A phenylalanine in the loop near the C-terminus of the target, a DUF397 domain-containing protein, sits among nonpolar side chains from the first and third helices of an 87-residue minibinder. From there the site extends across a target helix and neighboring strands.

Target sequence: MNVGKNVTWFTSSRSGAAGHCVETAFLENNQVAVRDSKNRAGPTLIFTGPEWEAFVAGAKAGEFDLP

Starting binder: SNAEFAEALMAALIRLLIAAAAGEEEIEKAGEEFYELAKRLPKSRARKLRIFVKNMIIAKAKSNGWSEEQKNALLKEVDKIFDAILQ

Predicted complex (target, then binder):
């Protein structure tokens, strides 16, 4: 939900001008918070460390790539 | 570019997962955005992505405490999306 005010949020420089921006924050307990930059007051999605690693591994494996 | 497409598709997936906490209308809206990107994938890649997405939803439902209704609504939307892509 809320991750507190002392958390630093990052956006990808590759998000482009399409407005599909997602913000991530790396939390102390090895969790990653993710939110919609267009609706920062909305829900926050929490990844555990292993879940985040799996998501990143999928991206590196090309699960989201055009061939 | 392929990198820009991949980032857009990942962002759309994240928005779809976030929508599960918001409700059925938000799930459908985020699902439309995800569909418009995922439909560009060849079917072999779409089949792999379907598996990856569904496994993520099951894991996220446990870690984020989603109700069975929230989980099933999102899984139903994902199945609808990939059924349309893979026809």
């Amino acid at each position: 939900m809320n991750v507190g005010k002392n958390v630093t949020w990052f956006t990808s420089s590759r998000s482009g001008a399409a407005g599909h921006c997602v913000e991530t924050a790396f939390l102390e307990n090895n969790q990653v918070a993710v939110r919609d930059s267009k609706n920062r007051a909305g829900p926050t999605l929490i990844f555990t460390g292993p879940e985040w690693e799996a998501f990143v591994a999928g991206a590196k494996a090309g699960e989201f790539d055009l061939p | 570019s392929n990198a820009e497409f991949a980032e857009a598709l990942m962002a759309a997936l994240i928005r779809l997962l976030i929508a599960a906490a918001a409700g059925e209308e938000e799930i459908e809206k985020a699902g439309e955005e995800f569909y418009e990107l995922a439909k560009r994938l060849p079917k072999s890649r779409a089949r792999k992505l379907r598996i990856f997405v569904k496994n993520m939803i099951i894991a996220k439902a446990k870690s984020n405490g989603w109700s069975e209704e929230q989980k099933n609504a999102l899984l139903k939307e994902v199945d609808k999306i990939f059924d349309a892509i893979l026809q």

All structures and binding changes here come from computational prediction, not measurement. Each variant is made from, and compared with, the best design so far, called the parent.

## Variant 1: positions 10, 49 and 64

Tyrosine in place of Met10, histidine in place of Leu49 and valine in place of Asn64 are together disfavored by the calculation. In the parent, Met10 touches target Phe55 and Phe64, Leu49 touches target Glu63 and Phe64, and Asn64 hydrogen-bonds to the target's Ile46 backbone. The variant cannot be placed reliably, so its contacts offer no explanation.

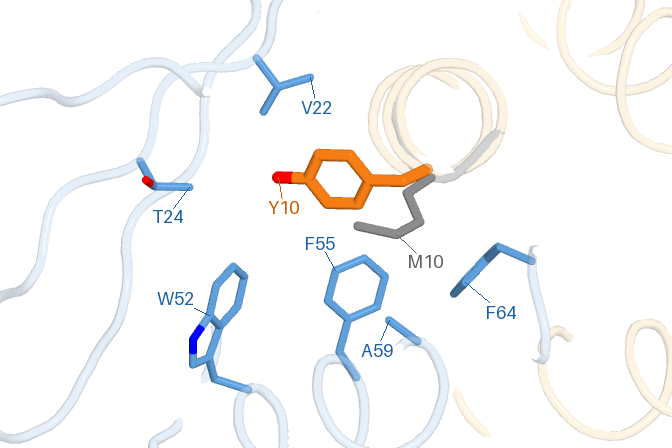
Tyrosine (orange) in place of Met10 (gray), overlaid on the parent's pose near target Phe55 and Phe64 (blue). In every panel, a dashed line is a polar contact in that particular model; the discussion ignores those that don't recur across predictions.

## Variant 2: position 45

Glutamine in place of Arg45 leaves predicted affinity about the same, and the parent stays. Both residues hydrogen-bond to the target backbone at Gly62 and Asp65, suggesting that the positive charge is dispensable.

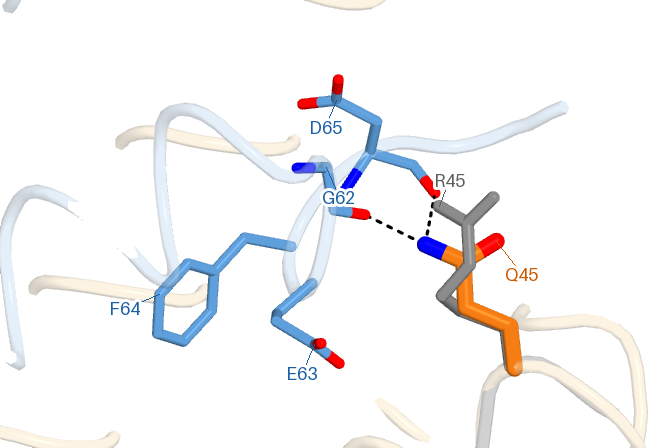
Glutamine in place of Arg45, beside target Gly62 and Asp65.

## Variant 3: position 63

With threonine in place of Ser63, the modelled interaction gets stronger, and this becomes the parent. The third-helix residue keeps its hydrogen bond to target Glu51 and now also rests against that residue and target Ile46. The added methyl group may account for the gain, although binder Glu7 and Lys60 lose hydrogen bonds.

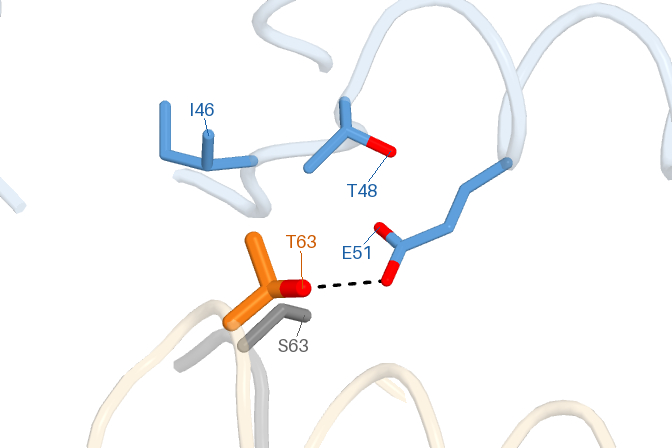
Threonine in place of Ser63, with target Ile46, Thr48 and Glu51.

## Variant 4: positions 2, 45 and 60

Leucine in place of Asn2, glutamine in place of Arg45 and threonine in place of Lys60 give lower predicted affinity. Positions 2 and 45 lose hydrogen bonds to the target backbone at Leu66 and Gly62, respectively. Thr60 still reaches target Phe47 but gives up Leu45 and the salt bridge to Glu51. Any of these losses could contribute.

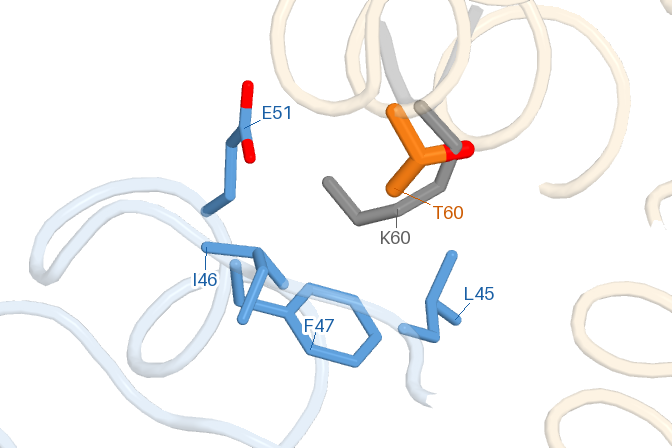
Threonine in place of Lys60, near target Leu45, Phe47 and Glu51.

## Variant 5: position 60

Leucine in place of Lys60 is favored by the calculation and carried forward. The salt bridge to target Glu51 disappears, but contact with target Leu45 and Phe47 remains, and binder Phe52 and Met56 now reach target Ala54. A fully nonpolar side chain probably suits this hydrophobic patch better than a charged one.

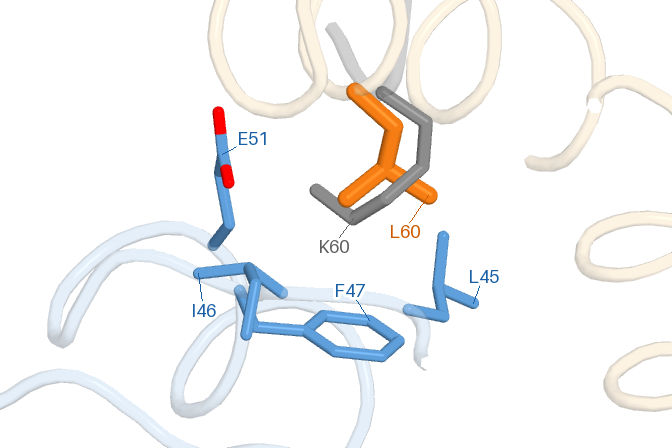
Leucine in place of Lys60, near target Leu45, Phe47 and Glu51.

## Variant 6: positions 5, 10 and 22

With histidine in place of Phe5, isoleucine in place of Met10 and methionine in place of Ala22, predicted affinity is higher. All three first-helix edits enter the parent. Position 5 stays on target Leu66 and position 10 on target Phe55 and Phe64, while Met22 lies against target Pro43, which alanine only grazes. Binder Asn2 also gains contacts with target Leu66 and Pro67. No single edit can be credited.

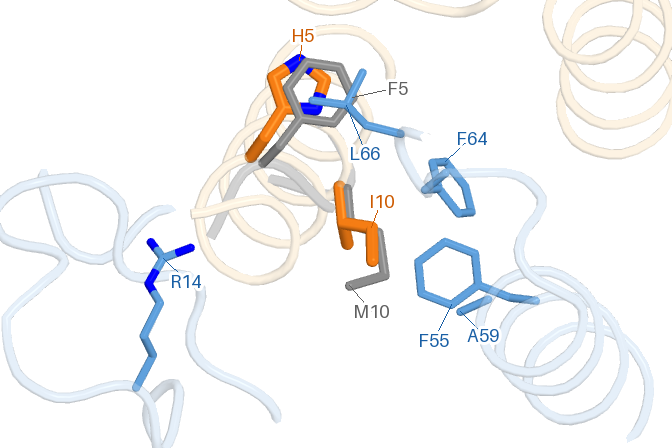
Isoleucine in place of Met10 and histidine in place of Phe5, with target Phe55, Phe64 and Leu66.

## Variant 7: position 14

Arginine in place of Ile14 makes the modelled interaction far weaker. Both side chains contact target Val22, Val34 and Phe55, so the likely cost is chemical: a charged group is drawn out of water into nonpolar surroundings.

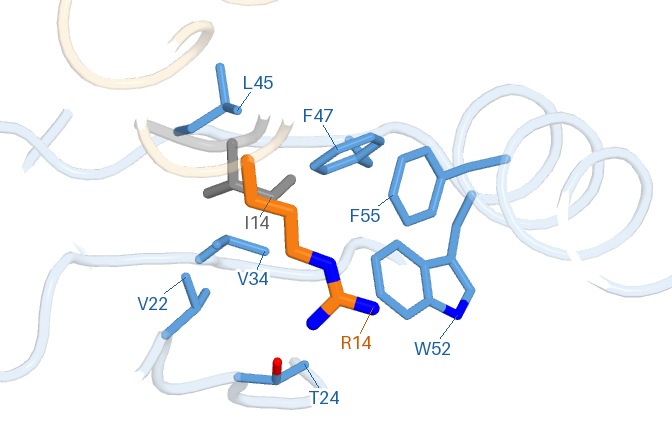
Arginine in place of Ile14, among target Val22, Val34 and Phe55.

## Variant 8: position 48

Serine in place of Lys48 is neither favored nor disfavored by the calculation, and is not kept. Serine hydrogen-bonds to target Glu63, which lysine hardly reaches, while binder Ile14 loses contact with target Phe55. The new bond may add little because water can also satisfy these groups.

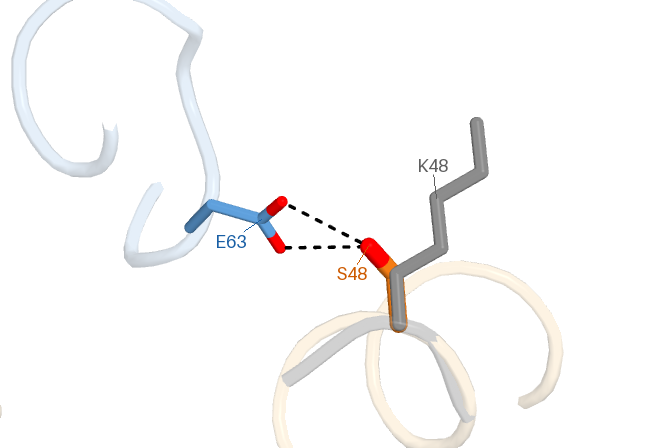
Serine in place of Lys48, beside target Glu63.

## Variant 9: position 59

With glycine in place of Ala59, predicted affinity is essentially unchanged, and alanine stays. Removing the methyl group leaves only a glancing contact with target Glu51, and binder Ile14 and Met56 lose target Phe55 and Phe47, respectively. These losses appear tolerable.

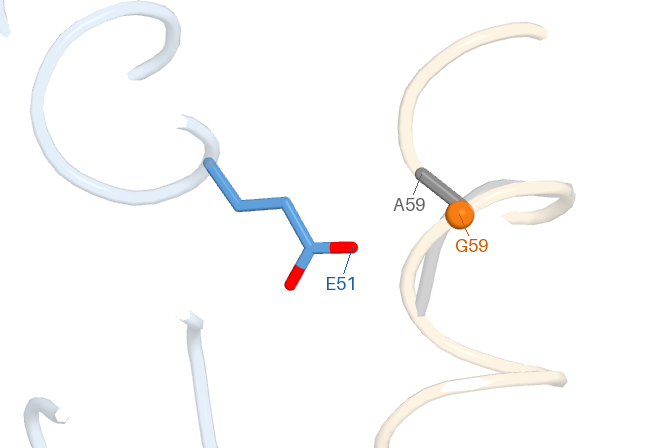
Glycine in place of Ala59, beside target Glu51.

## Variant 10: position 15

Lysine in place of Arg15 leaves the modelled interaction about as strong, so the parent stands. Arginine rests against target Asp36, whereas lysine only brushes it and target His20. Close contact here seems unnecessary, at least with the charge preserved.

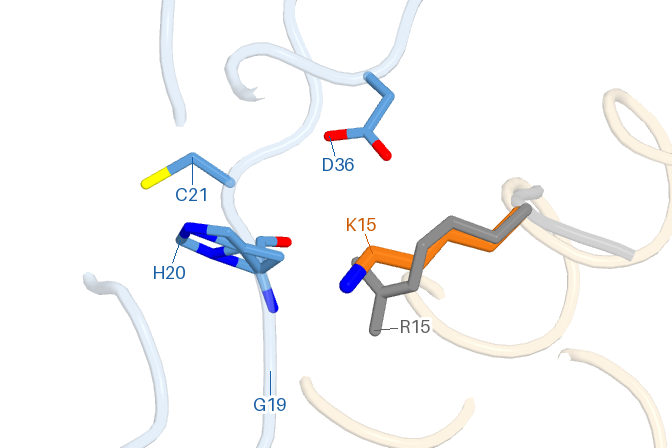
Lysine in place of Arg15, near target His20 and Asp36.

## Variant 11: positions 5, 7 and 22

Methionine in place of His5, phenylalanine in place of Glu7 and leucine in place of Met22 lower the predicted affinity. Positions 5 and 22 keep target Leu66 and Pro43, but Phe7 merely skims the polar patch where glutamate meets target Arg14. Binder Asn2 and Ala6 also lose contacts with the target's C-terminal loop. A ring may suit that patch poorly, though the edit is not tested alone.

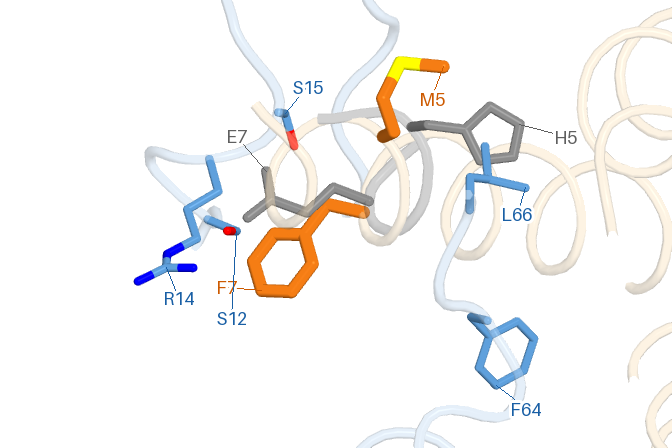
Phenylalanine in place of Glu7 and methionine in place of His5, with target Arg14 and Leu66.

## Variant 12: position 49

Lysine in place of Leu49 is disfavored by the calculation. Leucine's packing against target Glu63 and Phe64 gives way to hydrogen bonds with the target backbone at Gly58, Ala59 and Ala61, and binder Asn2 and His5 lose target Leu66. The polar bonds apparently do not repay the lost packing.

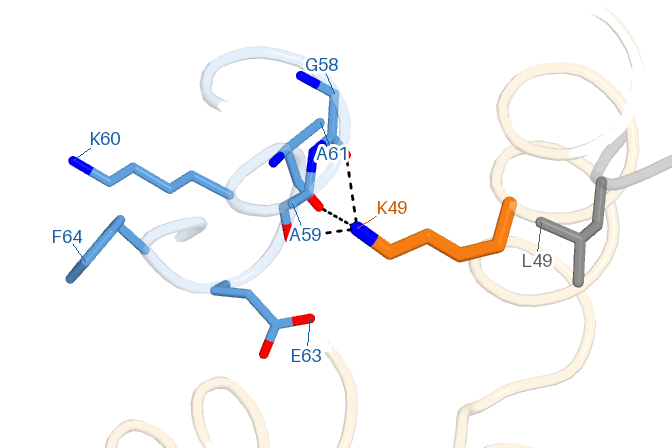
Lysine in place of Leu49, with target Gly58, Ala59, Ala61 and Phe64.

## Variant 13: position 49 again

With arginine in place of Leu49, the modelled interaction gets weaker. Arginine hydrogen-bonds to the target's Glu63 backbone but, like lysine, leaves target Phe64. Together the two results suggest that this position needs a nonpolar side chain against the ring.

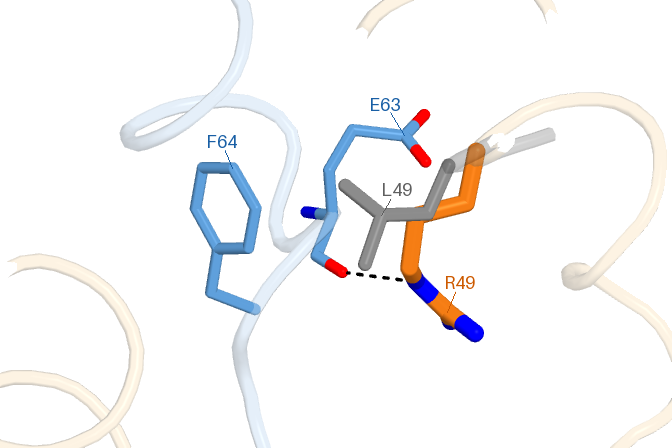
Arginine in place of Leu49, beside target Glu63 and Phe64.

## Variant 14: position 63

Serine in place of Thr63 makes no clear difference to predicted affinity, and threonine is retained. The hydrogen bond to target Glu51 survives, while packing against target Ile46 and Thr48 goes. Threonine's earlier advantage thus seems to depend on the surrounding sequence.

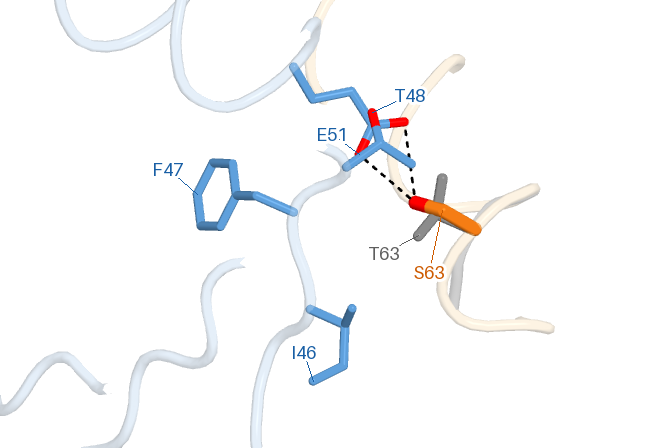
Serine in place of Thr63, with target Ile46, Thr48 and Glu51.

## Variant 15: positions 6, 13 and 60

Methionine in place of Ala6, isoleucine in place of Leu13 and valine in place of Leu60 give far lower predicted affinity. Positions 6 and 13 both lose target Phe64: Met6 scarcely meets the target, and Ile13 contacts target Phe55 instead. Val60 keeps target Leu45 and Phe47. Because binder Asn2 and His5 also lose target Leu66, the C-terminal loop may be displaced, but the responsible edit is unknown.

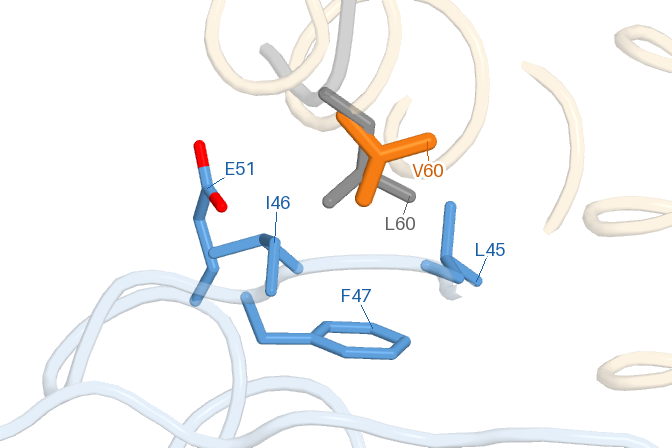
Valine in place of Leu60, near target Leu45 and Phe47.

## Variant 16: position 7

With aspartate in place of Glu7, the modelled interaction holds steady, and glutamate stays. The shorter acid keeps contact with target Arg14 and adds hydrogen bonds to target Ser13 and Ser15, which may simply replace bonds to water.

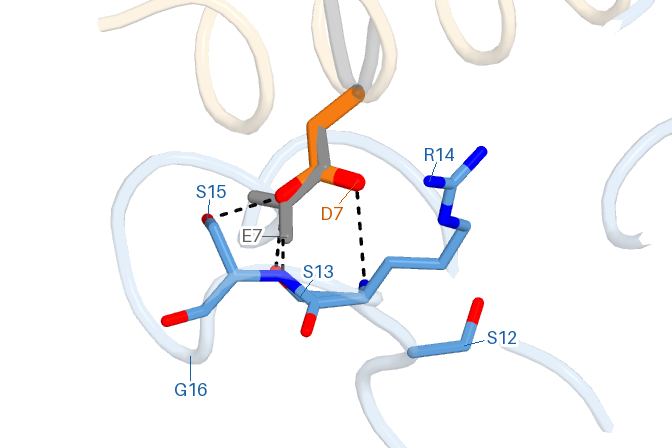
Aspartate in place of Glu7, with target Ser13, Arg14 and Ser15.

## Variant 17: positions 4, 5 and 11

Glutamine in place of Glu4, serine in place of His5 and tryptophan in place of Ala11 are disfavored by the calculation. Position 4 stays peripheral, and Ser5 keeps target Leu66. Where alanine just grazes target Val22, tryptophan covers it along with target His20 and Cys21. Binder Asn2, however, loses target Leu66 and Pro67, and Met56 loses target Phe47, losses that may outweigh the added surface.

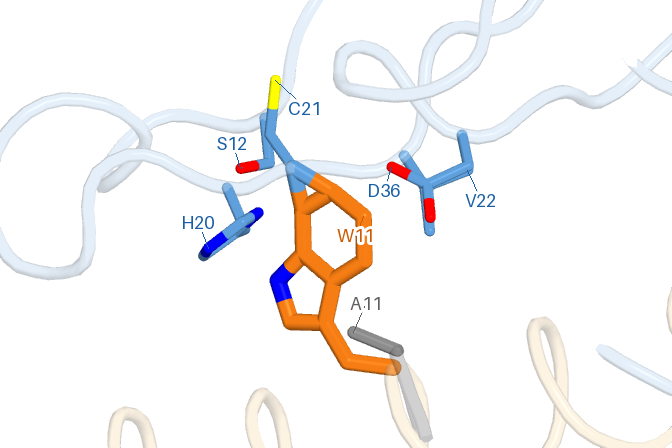
Tryptophan in place of Ala11, near target His20, Cys21 and Val22.

## Variant 18: position 45

Lysine in place of Arg45 gives about equal predicted affinity and is not carried forward. It gives up arginine's packing against target Glu63 and Asp65, keeps the hydrogen bond to the Asp65 backbone and adds one at target Gly62. As with glutamine, a flexible hydrogen-bond donor seems sufficient.

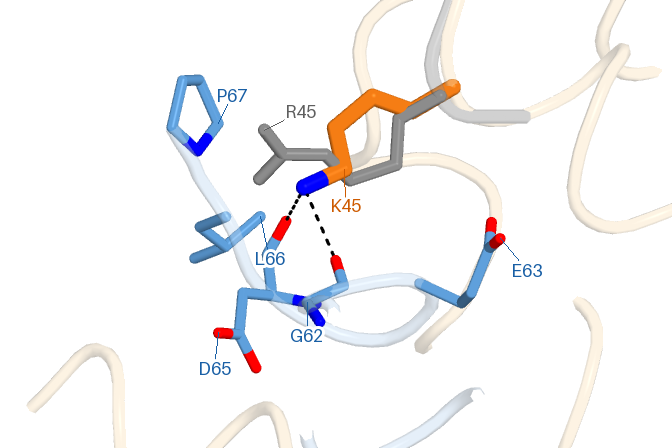
Lysine in place of Arg45, with target Gly62, Glu63 and Asp65.

## The best design and what the target wants

Variant 6 is the best overall, with a confidently modelled interface and far higher predicted affinity than the start. Its edited residues are His5, Ile10, Met22, Leu60 and Thr63.

Final binder: SNAEHAEALIAALIRLLIAAAMGEEEIEKAGEEFYELAKRLPKSRARKLRIFVKNMIIALAKTNGWSEEQKNALLKEVDKIFDAILQ

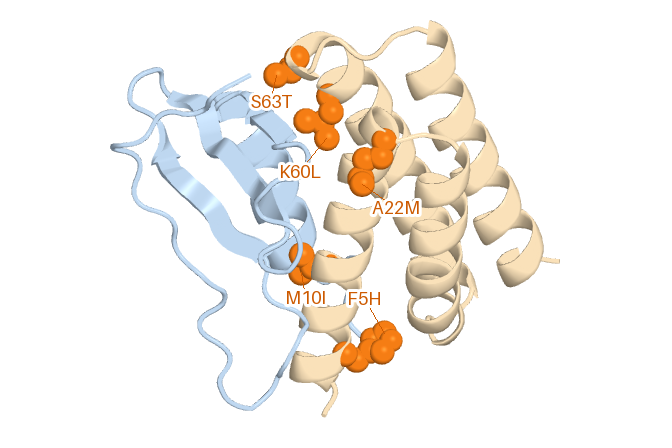
The final complex, with the target pale blue, the binder pale orange and side chains that differ from the start as orange spheres.

The predictions favor a continuous nonpolar face on the binder's first and third helices. Binder Ala6, Leu9, Ile10, Leu13, Leu49 and Phe52 surround target Phe64. Binder Ile14 meets target Val22, Val34 and Phe55, and binder Leu60 covers target Leu45 and Phe47. Single edits give the clearest support for aliphatic side chains at positions 14, 49 and 60.

At the edges, the predictions accept several hydrogen-bond donors at binder position 45, either acid at 7, and a hydroxyl at 63 facing target Glu51, where threonine does at least as well as serine. They disfavor positive charge at 49 and especially at 14, as well as combined edits that loosen the first helix from target Phe64 and Leu66. Extra hydrogen bonds or bulk are not expected to help when they cost that packing.